Designing a minibinder against RaiA

The target is the bacterial ribosome-associated translation inhibitor RaiA: MNITLSYKDVEHREPVEREIARHKTKLSRLLKRYAPDLVQVHGAFEKHPRRAQYEFSLNLSLPTGTLHANAQGPDLRTSVKEAFAELVRQLHKHQGKLRREHEWKRKRSRRAAGD

The starting binder is: MTILEIFEERRKKHPDYPGDMNLAGMFPSIRVKGKEIENAFVVYNFKTRIAQVFNSMKKYVGDFKPSEIELLQ

Here is the predicted structure of the unmutated complex.
Amino acid sequence: MNITLSYKDVEHREPVEREIARHKTKLSRLLKRYAPDLVQVHGAFEKHPRRAQYEFSLNLSLPTGTLHANAQGPDLRTSVKEAFAELVRQLHKHQGKLRREHEWKRKRSRRAAGD
Amino acid sequence: MTILEIFEERRKKHPDYPGDMNLAGMFPSIRVKGKEIENAFVVYNFKTRIAQVFNSMKKYVGDFKPSEIELLQ
Repeated sequence: MNITLSYKDVEHREPVEREIARHKTKLSRLLKRYAPDLVQVHGAFEKHPRRAQYEFSLNLSLPTGTLHANAQGPDLRTSVKEAFAELVRQLHKHQGKLRREHEWKRKRSRRAAGD
Repeated sequence: MTILEIFEERRKKHPDYPGDMNLAGMFPSIRVKGKEIENAFVVYNFKTRIAQVFNSMKKYVGDFKPSEIELLQ
């Protein structure tokens, strides 16, 4: 799974990419059910020099919807870790919602046919 | 090639998915309502036929018809 990255006010990209790699494997496992070209992940990393803050944002596009996570922190590791944690939480919620909608449609269809 | 044509060609590769699926792409340069956006992230929904546009820093720009989005490269 490839994550497309955009940067603002970041001189050295390698530390950001290295930190992102720590979280990529888990996200890839959660997304392996989808065809690769149906999943798009776009990340944006910004350093806010006046506020001494780092901001990381993620958009995840799936055939069934789009998820967005954002985090700010005092360092690179915190901002990236928290954004991925939020994205994973949203993904689990999204998949649970889809499962409930599938079960509801099946129960309604079965009742209509079986009655 | 228009942005709609790009998404429609990609859609044809997945005929088994629902007609209301989303597809997304990153485009190096687009123009929307007279504003140029570099590295734009665009999410198109085949049911609503509306494209959601995000700028390079993941800020939501708006919803647009594909005809309102011009590919610059």

Every structure here is computed, and every verdict on binding comes from a prediction about the interface, not from a measurement.

What happens when the binder takes L23V and M26N, both in its first strand?

Prediction: The pair is advantageous. The starting binder has no reliable placement, whereas this candidate settles with N26 hydrogen-bonded to target T4 and V23 grazing target L38 and S61. Asparagine offers a short polar partner for threonine, which may help, though either change could be responsible. This becomes the working design.

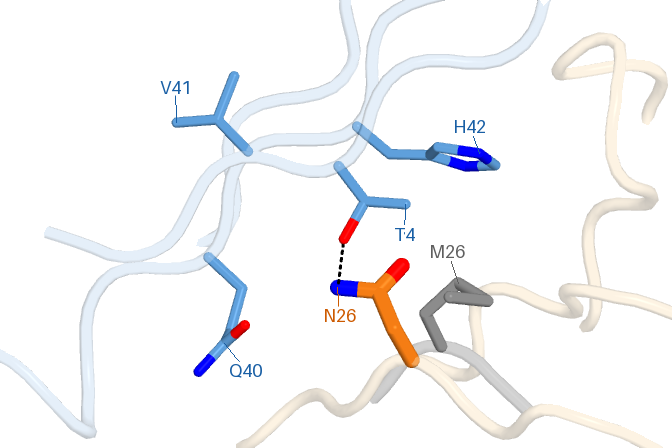
M26N near target T4, Q40, V41 and H42, with the old side chain gray, the new one orange and target residues blue. Throughout, dashed lines are the polar contacts of just the one model drawn; some don't hold up in repeat predictions, and the text doesn't count them.

How does the working design respond to R10W with F41K?

Prediction: Together they are severely damaging, and the candidate has no dependable pose. R10, in the first helix, rests on target L38, while F41 lies across target Q40, H42 and N59. Replacing that broad ring with a flexible, charged chain plausibly removes a central support, and tryptophan may fit poorly at 10.

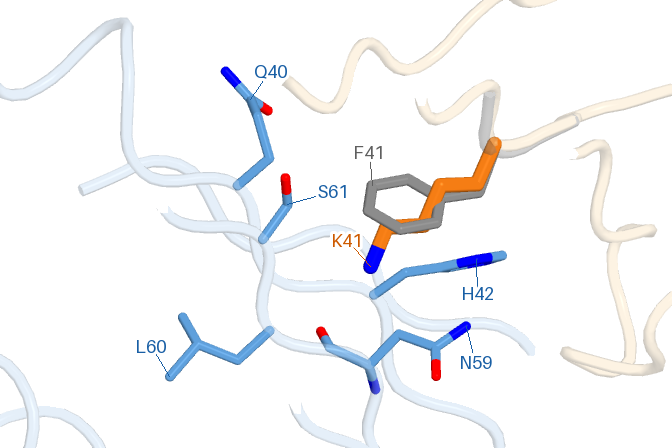
F41K overlaid on the earlier pose, with target Q40, H42, N59 and S61.

What about the strand changes A24E and F54R?

Prediction: These do heavy damage, leaving the binder's placement uncertain. A24 sits against target Q40, and F54 against target H68. Both changes put long, charged side chains at nonpolar contacts, where they may be hard to accommodate.

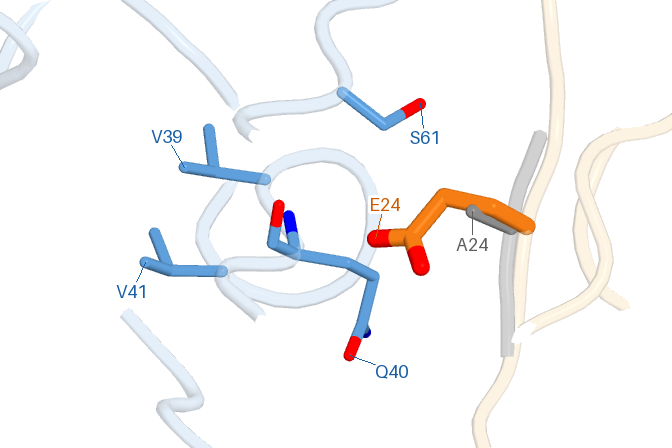
A24E superimposed on the earlier pose, beside target V39, Q40, V41 and S61.

Where do N22D and M57L lead?

Prediction: This candidate is damaging and has no convincing pose. N22 makes a backbone-to-backbone hydrogen bond with target P63, and loop residue M57 leans on target K8 and A44. Aspartate keeps the backbone but adds charge, while leucine adds a branch; which matters is unclear.

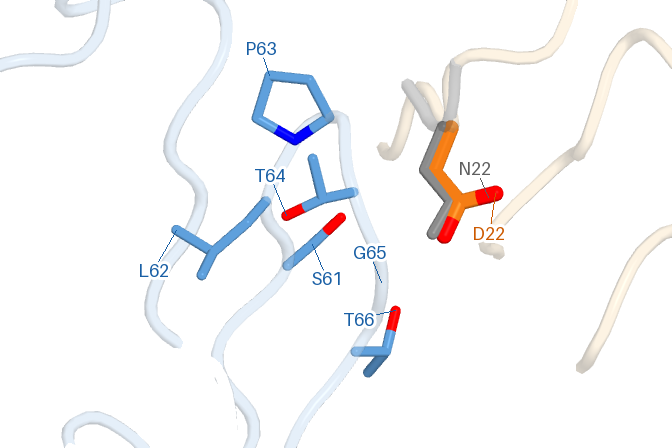
N22D beside target S61 through T66.

How do A24S and N39D fare?

Prediction: The combination is damaging, with no secure docking. Serine adds a hydroxyl where A24 meets target Q40, and aspartate puts a charge on a loop that only brushes target H42. Either polar group might give up water without finding a partner.

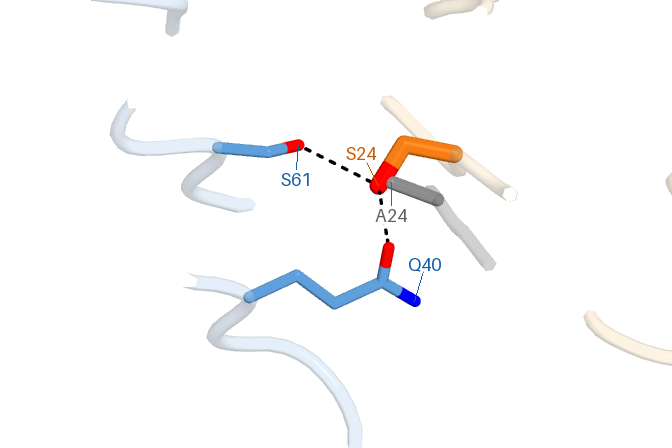
A24S with target Q40 and S61.

What if one binder loop takes both N55D and M57N?

Prediction: Damage results, and the pose becomes unreliable. N55 has only a glancing contact with target H42, while M57 covers target K8 and A44. The added charge or the shorter side chain could be at fault.

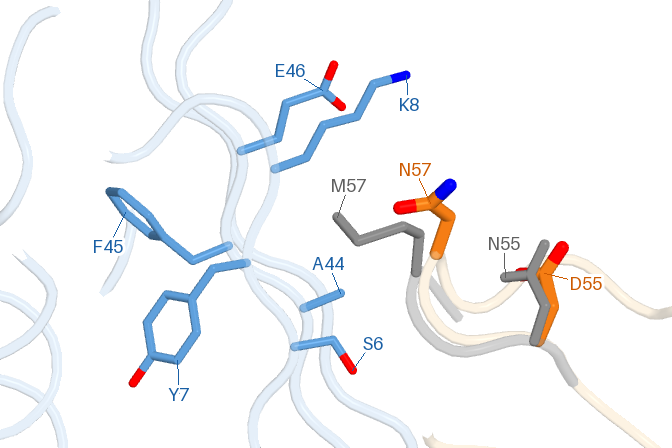
M57N and N55D near target S6, K8, A44 and E46.

What comes of V23H alongside A24W?

Prediction: The pair is strongly damaging, and no placement can be trusted. V23 lies just within reach of target L38 and S61, and A24 meets target Q40. Neighboring rings in place of these small residues probably crowd the first strand away from the target.

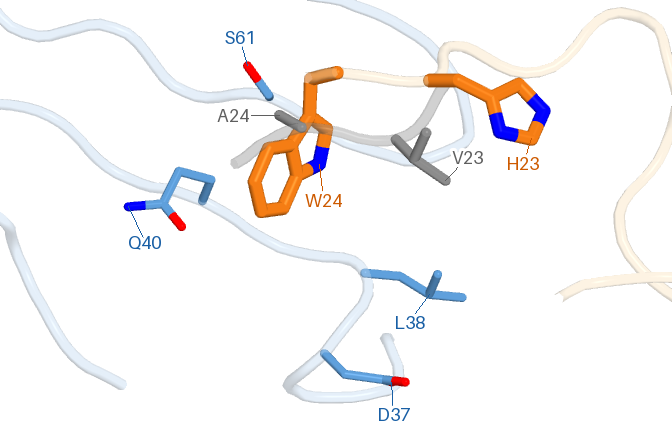
A24W and V23H with target D37, L38, Q40 and S61.

And N22H, with N26M restoring the original methionine?

Prediction: This proves damaging, leaving no settled pose. Methionine cannot reproduce the hydrogen bond from N26 to target T4, and histidine brings a ring to the contact with target P63. The result is consistent with a useful N26, without isolating it.

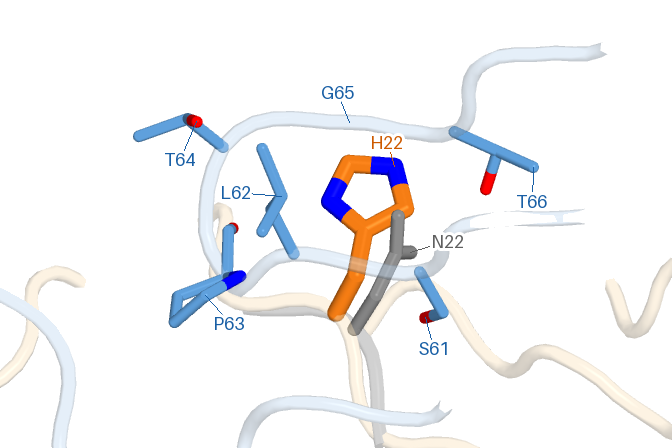
N22H next to target L62, P63, T64 and T66.

How does N22H do when paired with H14F?

Prediction: The damage is severe, again without a credible pose. Loop residue H14 hydrogen-bonds to target D37 and nestles against it and L38. Phenylalanine keeps a ring but cannot make that bond. Since the previous candidate also carries N22H, H14F appears costlier than N26M in that setting.

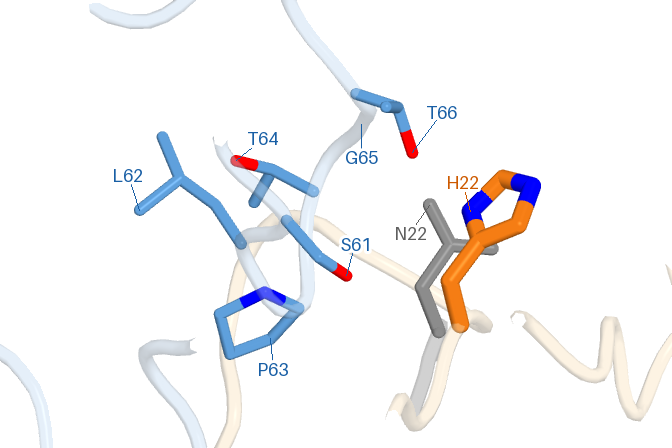
N22H placed on the earlier pose, near target S61 through T66.

What is the effect of H14M with F54H?

Prediction: These changes are highly damaging, and docking is uncertain. Methionine likewise lacks a donor for target D37, while histidine makes the ring facing target H68 smaller and more polar. Both replacements of H14 accompany large losses, suggesting that its hydrogen bond matters.

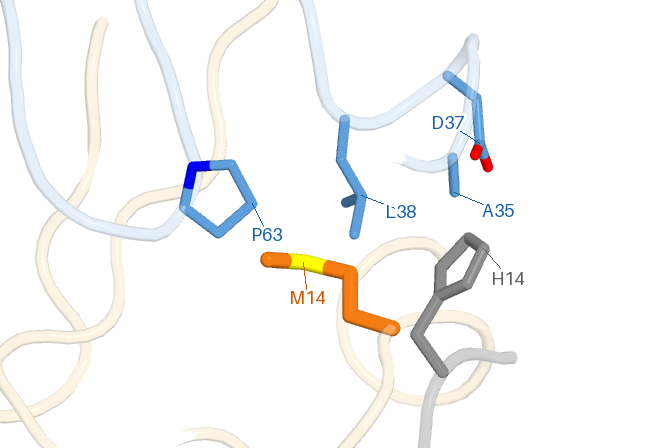
H14M mapped onto the earlier pose, with target A35, D37, L38 and P63.

How do V23T and M57V turn out?

Prediction: They are damaging, with no well-defined pose. Threonine keeps valine's shape but adds polarity near target L38, and valine has less reach than methionine toward target K8 and A44. Those modest contacts do not clearly explain the loss.

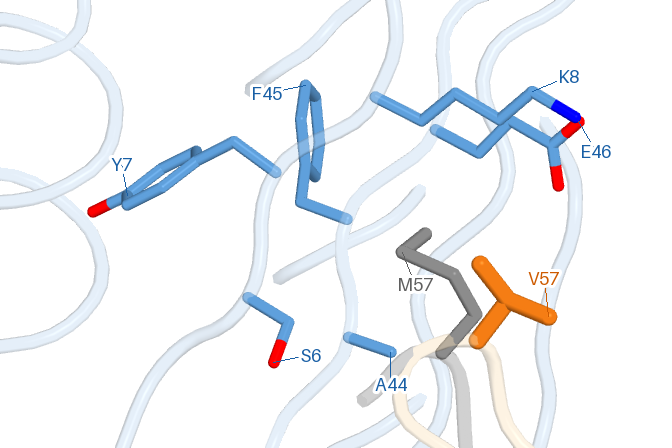
M57V near target S6, K8, A44 and E46.

What follows from N26E and F54Y?

Prediction: Damage follows, and the placement is doubtful. Glutamate is longer than asparagine and can only accept hydrogen bonds, so it may suit target T4 less well. Tyrosine adds a hydroxyl to the ring against target H68, which might need extra room.

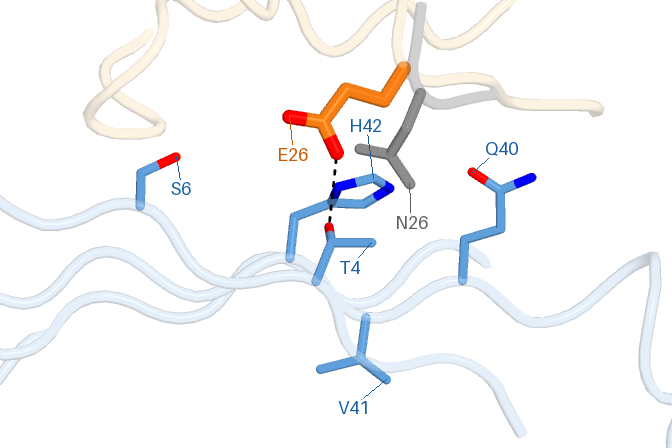
N26E with target T4, S6, Q40 and H42.

What do N22G and G25E do to the first strand?

Prediction: The pair is damaging and yields no firm pose. Glycine removes the side chain resting on target P63 and may loosen the backbone that bonds to it. Glutamate adds bulk and charge where G25 skims target Q40.

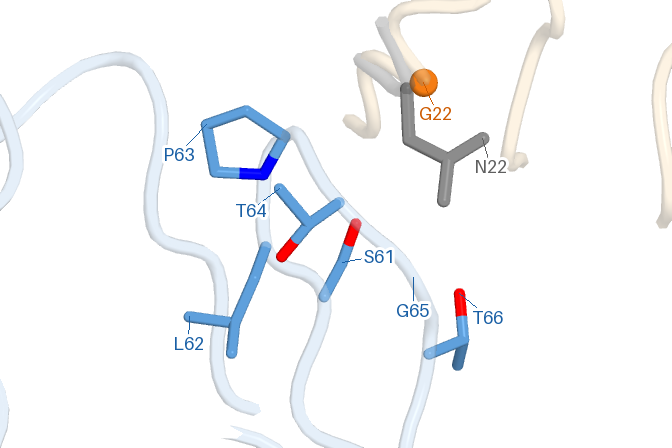
N22G beside target S61 through T66.

What about I6K in the first helix and Q52K in the fifth strand?

Prediction: These are advantageous, and both enter the working design. Neither position touches the target consistently, before or after, and binder F54 loses its contact with target H68. The contacts do not explain the gain; an indirect effect on fold or charge is possible.

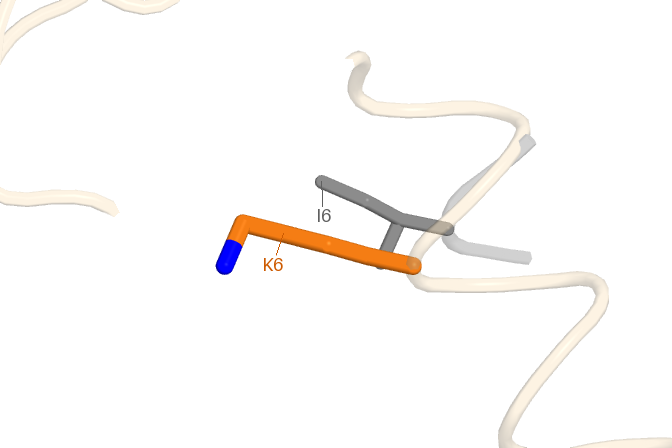
I6K, with no target residue near enough to be drawn.

How does this working design take N26P and K58L?

Prediction: The candidate suffers severe damage and has no reliable pose. Proline removes the amide that bonds to target T4 and can distort a strand. Leucine replaces a loop lysine that stretches along target H42 to A44 and S57 to N59, hydrogen-bonding to N59 and the L58 backbone. Either change could account for the loss.

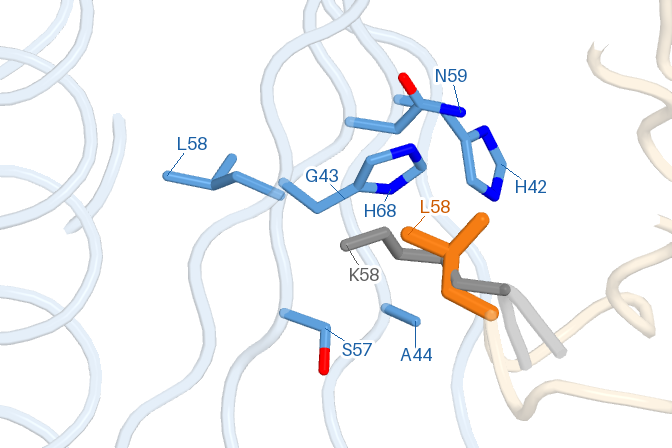
K58L with target H42, A44, S57, L58, N59 and H68.

What happens with M57N and K58A together?

Prediction: This pair is strongly advantageous and is carried forward. N57 only grazes target K8, A44, E46 and S57, while A58 rests on target S57 and hydrogen-bonds through its backbone to target N59. Elsewhere, binder N22 gains a bond to the target's L62 backbone, V43 meets target S61 and F54 meets target N59, although N39 loses a bond to target S6.

Smaller loop residues may let the binder seat more closely, so the lysine's extensive contacts are evidently dispensable here. M57N also appears in a damaging candidate with N55D, so its value may depend on its neighbors, and neither change earns the credit alone.

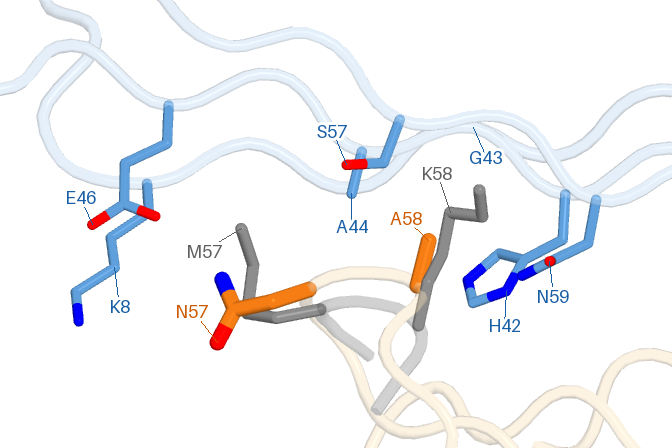
K58A and M57N near target K8, H42, A44, E46, S57 and N59.

Where do the loop changes M21V and S56N take the design?

Prediction: They are damaging, so the working design stands. M21 spans target L38 and P63, but valine reaches only P63. The light contacts at 56 shift from target S6, H42 and A44 to S6, K8 and A44, and binder N22 gains a bond to the target's G65 backbone. Lost hydrophobic coverage of L38 is a plausible cause.

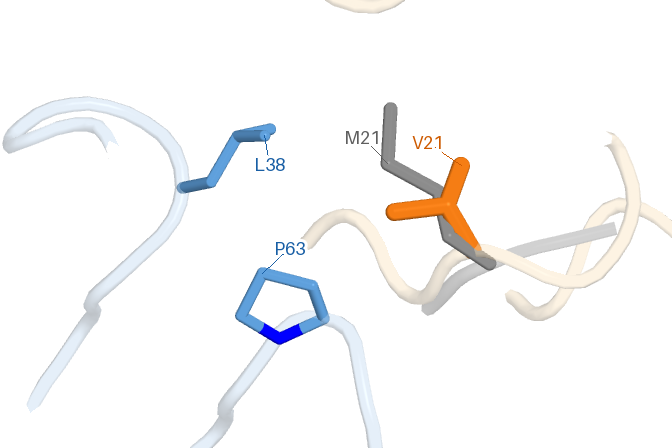
M21V with target L38 and P63.

The best design overall carries I6K, L23V, M26N, Q52K, M57N and K58A. It is predicted to be far better than the start, with a confidently modelled interface: MTILEKFEERRKKHPDYPGDMNVAGNFPSIRVKGKEIENAFVVYNFKTRIAKVFNSNAKYVGDFKPSEIELLQ

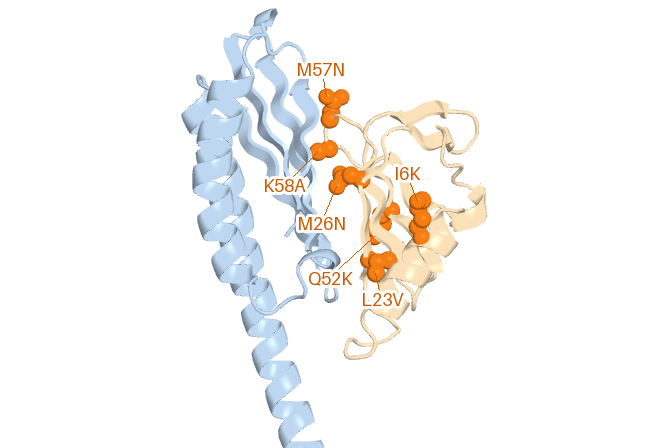
The final complex, with the target pale blue, the binder pale orange and side chains that differ from the start as orange spheres.

What does RaiA want from a binder?

Around target A35, D37, L38 and P63, the predictions favor hydrogen-bond donors combined with nonpolar cover. Binder H14 bonds to D37, R10 and Y17 bond to the backbones of D37 and A35, and the long M21 covers L38 and P63. In the first strand they favor asparagine at 22, bonded to target L62, P63 and T66, a small alanine at 24 against target Q40, and asparagine at 26 for target T4.

Across the target's sheet, the favored side chains are hydrophobic: F41 over target Q40, H42, N59 and S61, V43 on S61, and F54 on N59. Binder N39 adds a backbone bond to target H42. The compact N57 and A58 are favored together, beside binder K59, which forms a salt bridge with target E55 and a hydrogen bond to target S57.

The predictions disfavor losing the donor at 14, shortening 21, crowding 23 and 24, and putting charge at 24, 41 or 54. Because every candidate combines changes, these preferences for individual positions remain inferences.